Designing a minibinder for a Gcp-like domain-containing protein

The site on this Gcp-like domain-containing protein from the Patescibacteria group mixes leucines and aromatic rings with positively charged arginines and lysines. A binder faces the chemical problem of covering oily surface while leaving nearby charges access to water or a polar partner.

The target sequence is: MWLFLDTHASRLSRFAWMEKGKEPKIIELEGRSNVLLPKLAKDRKNFQLLEGVCVVSGPGSFSAVRTGVLYANLLSRLKKVPLIGMMVEDAVDLSRLAKELTDGRRTTEASKYVAPIYDAEPNITLPKNP

The starting binder, 91 residues long, is: NEEEEIEEELVDIDVDALLEVFGPDPEASEDEEEIVEALRRSAKKIKSKEDVLFVLMEFLGSVMKIAGHMSKEELKEFIRRGLKILREHAQ

A model of the two together, with the target as the first chain:
Amino acid sequence: MWLFLDTHASRLSRFAWMEKGKEPKIIELEGRSNVLLPKLAKDRKNFQLLEGVCVVSGPGSFSAVRTGVLYANLLSRLKKVPLIGMMVEDAVDLSRLAKELTDGRRTTEASKYVAPIYDAEPNITLPKNP
Amino acid sequence: NEEEEIEEELVDIDVDALLEVFGPDPEASEDEEEIVEALRRSAKKIKSKEDVLFVLMEFLGSVMKIAGHMSKEELKEFIRRGLKILREHAQ
């Protein structure tokens, strides 16, 4: 089972549990980032079956995008599962994404850390040695 | 189950890398003592490994909000103190 997280928008958070052979059900949460973790905790049994985390890294609003990206990094490390970050334009067809993730086709894209990407157009390149 | 599944020492290294990537939240309203007290309350309620996960995520999330108010060394010591509290209550 994969967890998809998307908090790039300041007023909308989304997540989905992605299971092999099932259409993903998108859960949308209106409000601030403090509602996401309690809602995920209600599904705590699913974390026993967690195989990976996929997160929208941006571009997004500063406080909002950081929330989802932080939780994805923490989950990946604490559960010792693959972490995949992607831009919002790559997270449009969630049915296809879920099939690719649950079939193990994207594990080579996994990173140890995913950094947030903000809406502003930065004129600097991030350091290569974090 | 509790003896072979608890490998919390690896979190210390991951925390350093996360601090490097995220930086502080300048609008944080919590202080160190409130974070520790919240951790103590949540740790007393732990009944499963998933409870440990969510208590730790809540703790580290709060720490990241105040990270800009501390030196890197003070922050590492604060996180280690919190992890020790969590390990003591998880037994």

Every complex here is a computer model, and every outcome is predicted from such models rather than measured. Each round makes substitutions in the best design so far, called the parent.

1. What does E7G do in the binder's first helix? The variant ranks about level with the parent, which stays. Neither glutamate nor glycine has a lasting contact with the target here, which probably explains why removing the side chain matters so little. Binder I13 gains a contact with target L78, without evident benefit.

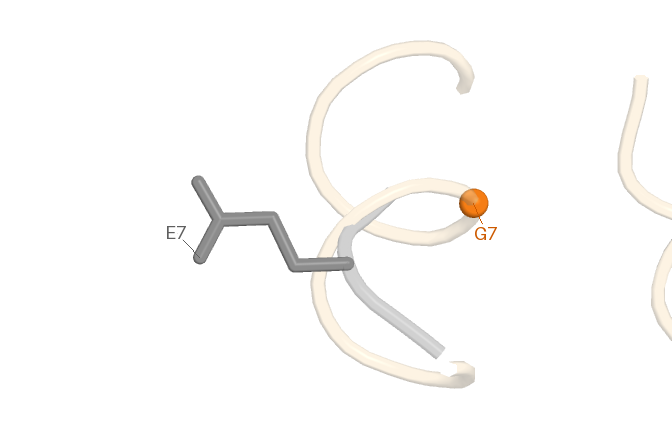
E7G, with the old binder laid onto the new pose and no target residue near enough to draw; close-ups show old side chains in gray, new ones in orange and target residues in blue. Throughout, dashed lines are the polar contacts of just the one model drawn; the discussion ignores those that don't recur across predictions.

2. How does L53F fare in helix 4? It ranks far worse and is dropped. The parent's leucine rests against target F47 and L78, whereas the variant cannot be placed reliably on the target. Phenylalanine is also hydrophobic, so its larger, rigid ring may be the difficulty, though there are no dependable new contacts to confirm this.

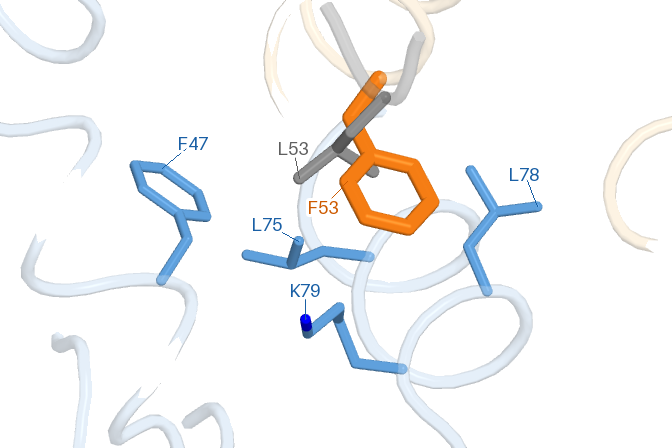
L53F beside target F47, L75, L78 and K79.

3. What follows from pairing E7N with E50A? The ranking is essentially unchanged, and so the parent remains. Binder position 7 still has no steady partner, while alanine at 50 lies against target R44 as glutamate does. A negative charge beside that arginine therefore seems dispensable in this parent.

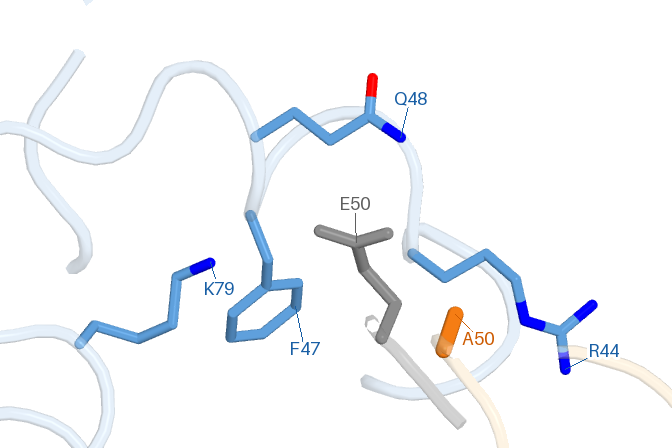
E50A with target R44, F47, Q48 and K79.

4. What happens with D16N, M57L and E58S together? The variant outperforms the parent in silico, and all three substitutions carry forward. Methionine at 57, in helix 4, meets target L37, Y71 and L75; leucine keeps L37 and L75 but exchanges Y71 for L74 and L78. Binder position 16, in helix 2, stays off the interface, and 58 only grazes target L37 before and after. A branched side chain nesting among the target's leucines is a plausible explanation, but its share cannot be separated from the loss of two negative charges.

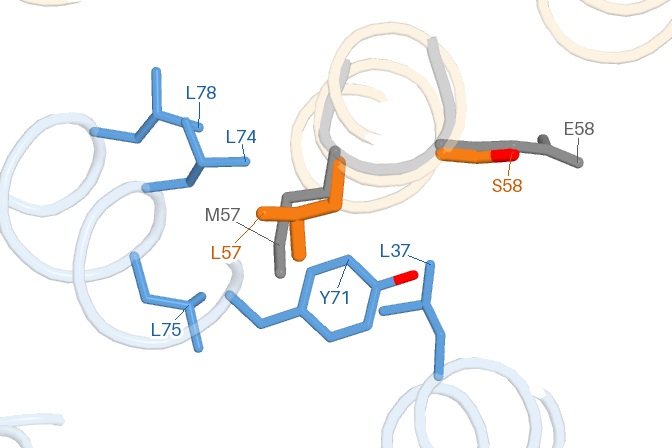
M57L and E58S facing target L37, Y71, L74, L75 and L78.

5. Where do L18Y, L53Y and L57V leave the design? It ranks worse, and the set is discarded. In helix 2, tyrosine at 18 keeps leucine's contact with target N73, adds a hydrogen bond to its backbone and reaches L74. Tyrosine at 53 retains target F47 and L78 but loses L75 and K79, while valine at 57 trades target L78 for Y71. Elsewhere, binder E9 gains a salt bridge to target K80, and binder F22 stops packing against target R66. A poorly fitting ring at 53 would agree with round 2, although any of the three could contribute.

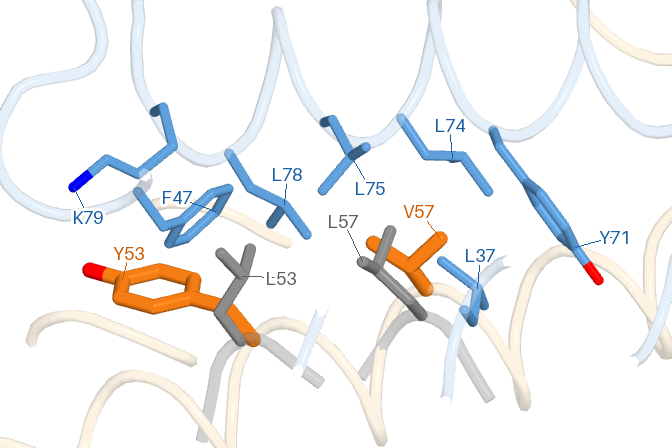
L57V and L53Y among target L37, F47, Y71, L74, L75, L78 and K79.

6. What is the effect of I13E, E50V and L53V? The combination underperforms in silico and is not kept. Leucine at 53 is seated against target F47, L75, L78 and K79, but the shorter valine merely brushes the last three. Valine at 50 stays against target R44 and Q48 while losing glutamate's hydrogen bond to Q48. At loop position 13, glutamate gives up isoleucine's faint contact with target R77 and Y113. Each change thins the interface, so the cost may be shared.

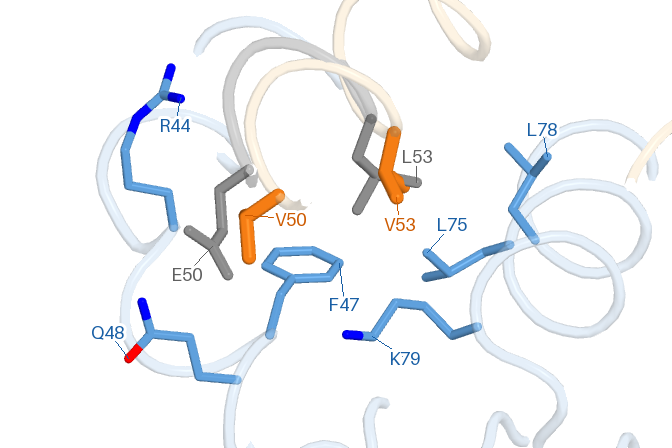
L53V and E50V near target R44, F47, Q48, L75, L78 and K79.

7. How do F54I and L57V perform as a pair? They rank better, giving a new parent. Isoleucine at 54 keeps phenylalanine's contacts with target L37, A41 and F47 and lets go of L40 and R44. Valine at 57 again swaps target L78 for Y71, holding on to L37, L74 and L75. Compact, branched side chains may let helix 4 settle more comfortably on this hydrophobic face. Neither is tested alone, and L57V also belongs to the losing set of round 5.

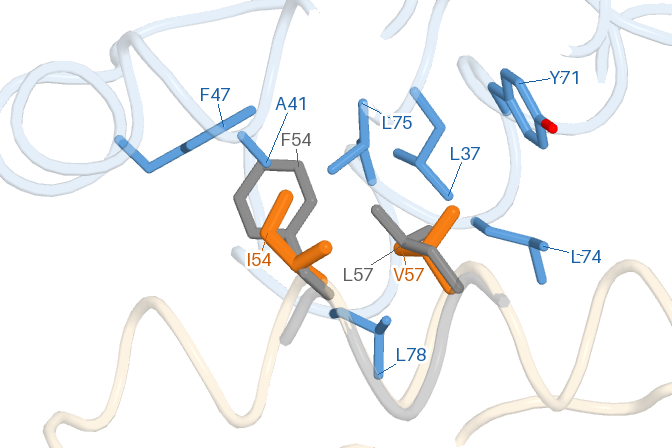
L57V and F54I against target L37, A41, F47, Y71, L74, L75 and L78.

8. What comes of F22D at the end of helix 2? It ranks worse, so phenylalanine stays. The parent's residue lies against target R66, V69, L70 and P116 and makes backbone hydrogen bonds to R66 and Y118. Aspartate only skims target F62 and Y118, and binder V21 loses target A115. New hydrogen bonds, from binder D25 to target S63 and binder M64 to target R66, apparently cannot make up for the missing hydrophobic ring.

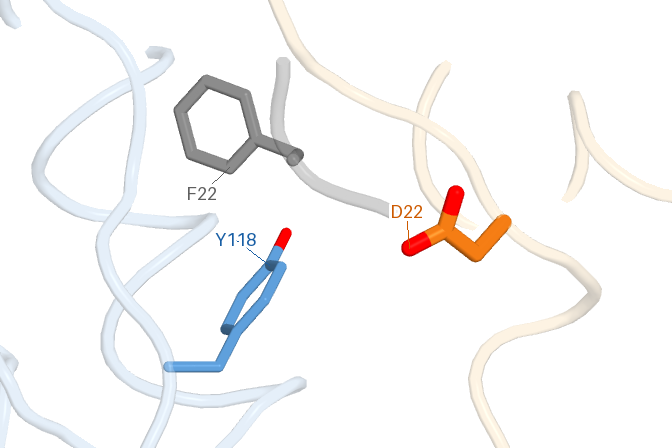
F22D and target Y118, with the old binder laid onto the new pose.

9. What do F22A and I54V do together? The variant ranks far worse and is set aside. Alanine at 22 loses the ring's packing and scarcely reaches target F62 and R66. Valine at 54 keeps target A41 but loses L37 and F47. Binder I13 and L18 also lose contacts, although binder D25 gains a salt bridge to target R66. Shrinking side chains on two separate hydrophobic patches probably leaves both underfilled.

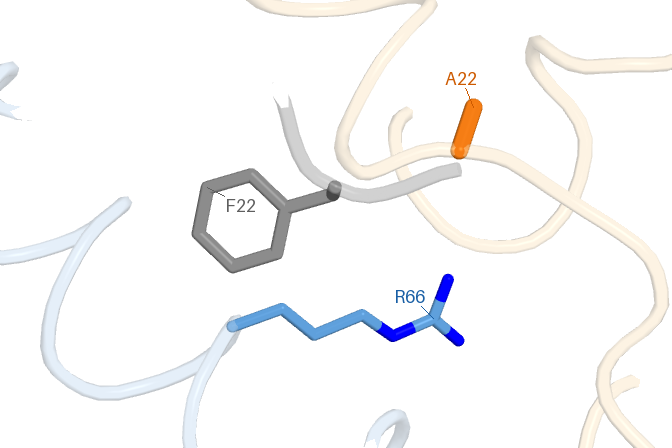
F22A and target R66, with the old binder overlaid on the new pose.

10. How does the design respond to V21T, E50D and L56F? It underperforms the parent in silico, and none is retained. Threonine at 21, in helix 2, touches target A115 as valine does, and phenylalanine at 56, in helix 4, takes over leucine's contact with target L78. Aspartate at 50 keeps target R44 and the hydrogen bond to Q48, losing only the packing against Q48. Such small differences do not clearly explain the result.

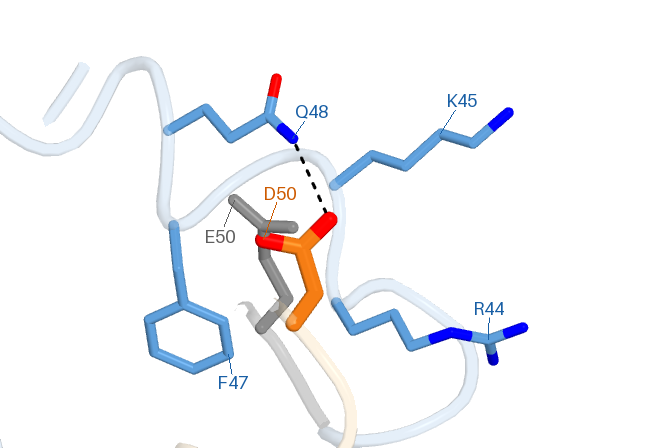
E50D with target R44, K45, F47 and Q48.

11. What does E30M change in the loop after helix 2? The variant ranks better and becomes the parent. Neither glutamate nor methionine touches the target consistently, so the effect appears indirect. Binder D25 now lies against target R66 and forms a salt bridge with it, while binder F22 loses its backbone hydrogen bond to target Y118. The substitution may shift the loop, but the same bridge appears in round 9, so it is no guarantee of a better rank.

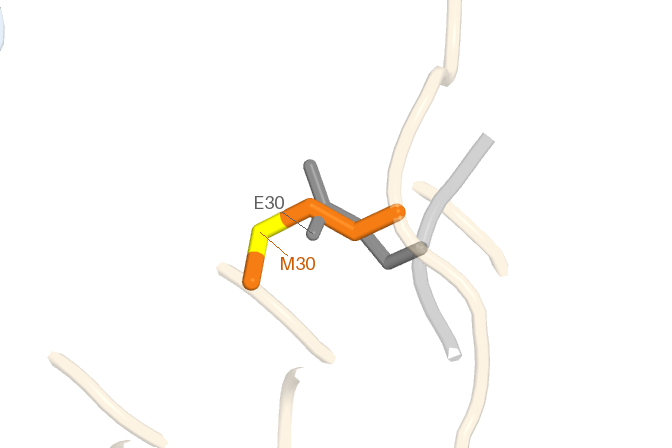
E30M, with no target residue close enough to be drawn.

12. What results from E20A, V21T and S29E? The design ranks worse, leaving the parent in place. Binder positions 20 and 29 have no stable target contact in either form. Valine at 21 now touches target Y113 as well as A115, but threonine keeps only A115. Binder D25 also loses target F62 and R66, salt bridge included. A hydroxyl in place of a methyl may suit this patch poorly, though the other substitutions could be disturbing the loop.

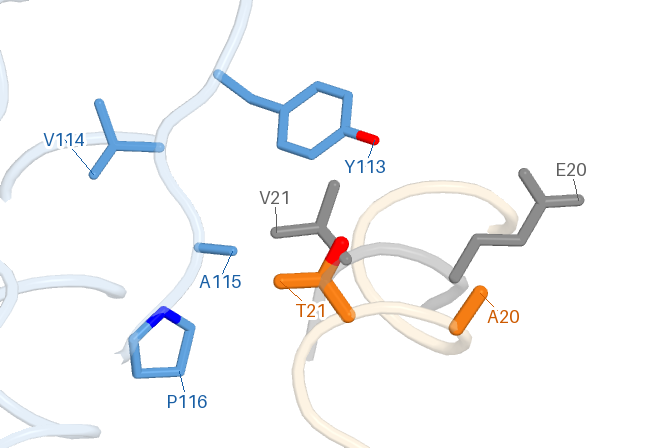
V21T and E20A beside target Y113, V114, A115 and P116.

13. How does a variant with E20A, L56F and K72E compare? It underperforms by a wide margin in silico and is dropped. Phenylalanine at 56 presses against target L78, which this parent's leucine only grazes. Binder positions 20 and 72, the latter in helix 5, remain without steady partners. Binder I13 gains target R77, but binder D25 loses its salt bridge to target R66. That loss, extra bulk or altered charge within the binder could matter; the contacts leave the size of the drop unexplained.

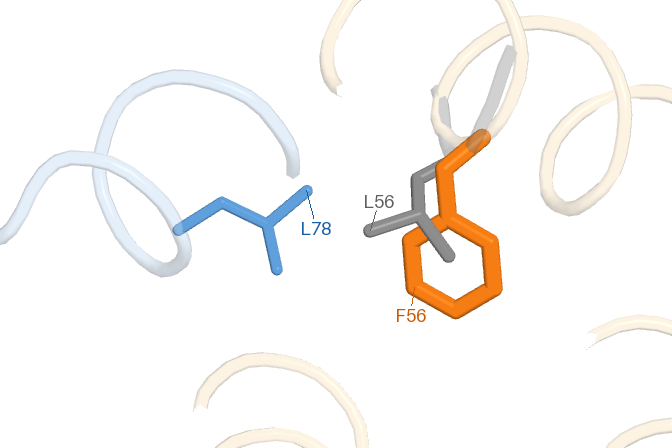
L56F next to target L78.

14. What happens when D12E accompanies V57Q? The pair ranks far worse and is rejected. The binder adopts a different pose. Position 12, in helix 1, exchanges its salt bridge with target K80 for a hydrogen bond to N34. Glutamine at 57 leaves valine's partners, target L37, Y71, L74 and L75, to lie against L70 and hydrogen-bond with N73. A polar amide is probably ill suited to the leucine-rich patch, although the longer acid at 12 may also contribute.

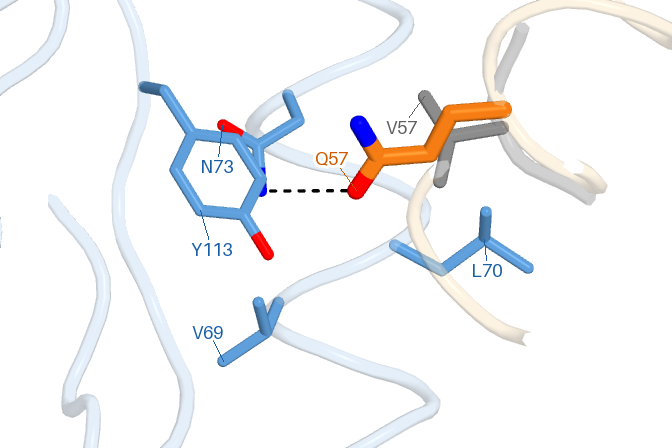
V57Q with target V69, L70, N73 and Y113, the old binder laid onto the new pose.

15. Where do E20A, S29E and G61K place the design? It ranks far worse, and the parent stands. No dependable pose emerges for the variant. In the parent, positions 20 and 29 are off the interface, while G61 in helix 4 lightly touches target L70 and L74. A long, charged lysine may find no room there, but that is an inference from the parent's structure.

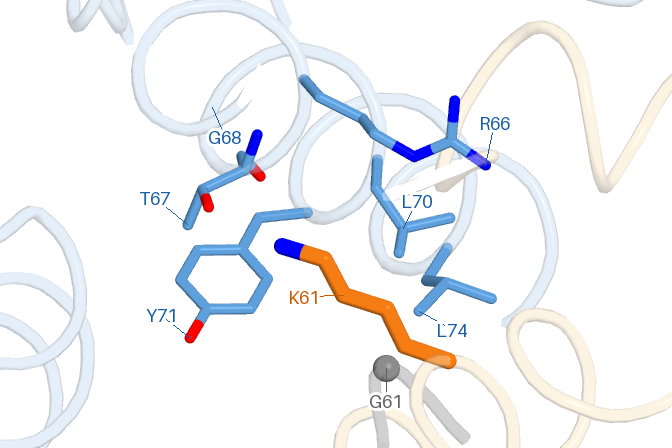
G61K laid onto the parent's pose, with target R66, T67, G68, L70, Y71 and L74.

16. What do V21T and L56F do as a pair? They underperform in silico and are not adopted. Threonine at 21 keeps target A115 but loses Y113, and phenylalanine at 56 makes fuller contact than leucine with target L78. Binder D25 again parts from target F62 and R66. At least one of these substitutions seems unfavorable, but neither is ever tried alone.

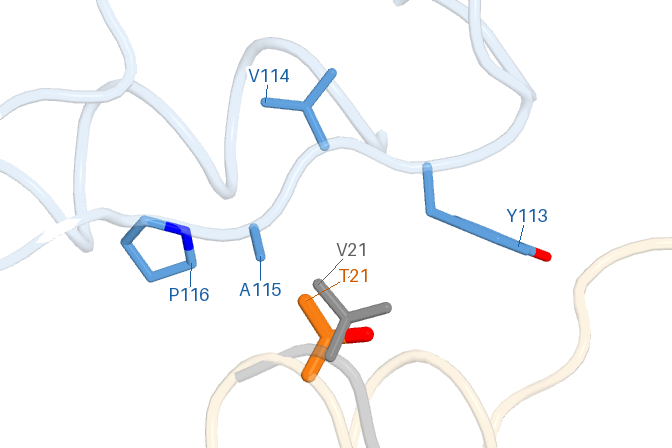
V21T near target Y113, V114, A115 and P116.

The best design overall comes from round 11 and carries D16N, E30M, F54I, M57V and E58S relative to the start. It ranks far better than the starting binder, and its interface is predicted with confidence.

Its sequence is: NEEEEIEEELVDIDVNALLEVFGPDPEASMDEEEIVEALRRSAKKIKSKEDVLIVLVSFLGSVMKIAGHMSKEELKEFIRRGLKILREHAQ

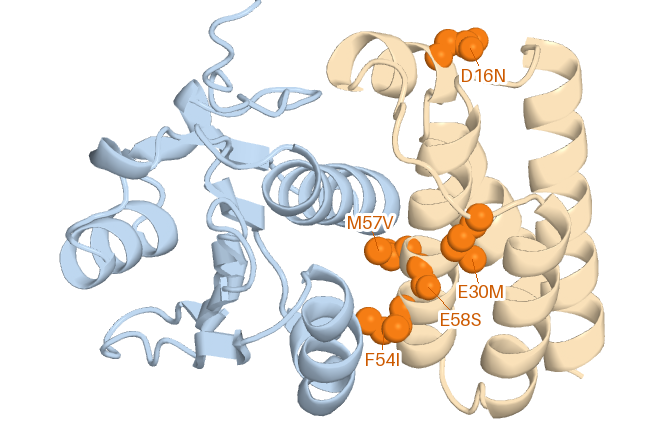
The final complex, with the target in pale blue, the binder in pale orange and side chains that differ from the start as orange spheres.

What does this target want from a binder? The predictions favor an aliphatic face on helix 4: leucine at 53, isoleucine at 54 and valine at 57, covering the patch around target L37, F47 and L75. Binder L60 and M64 extend that face to target L74 and L70, with glycine retained at 61. On helix 2, they favor phenylalanine at 22, with binder A17, L18 and V21 against the target loop around Y113.

Around this hydrophobic center, the favored model pairs binder D12, D25 and D51 with target K80, R66 and R44 respectively, though none of these salt bridges is tested alone. The clearest things to avoid are phenylalanine at 53 and aspartate at 22. With less certainty, because they come in combinations, the predictions also disfavor tyrosine or valine at 53, alanine at 22, valine at 54, threonine at 21, phenylalanine at 56, and long polar or charged side chains at 57 and 61.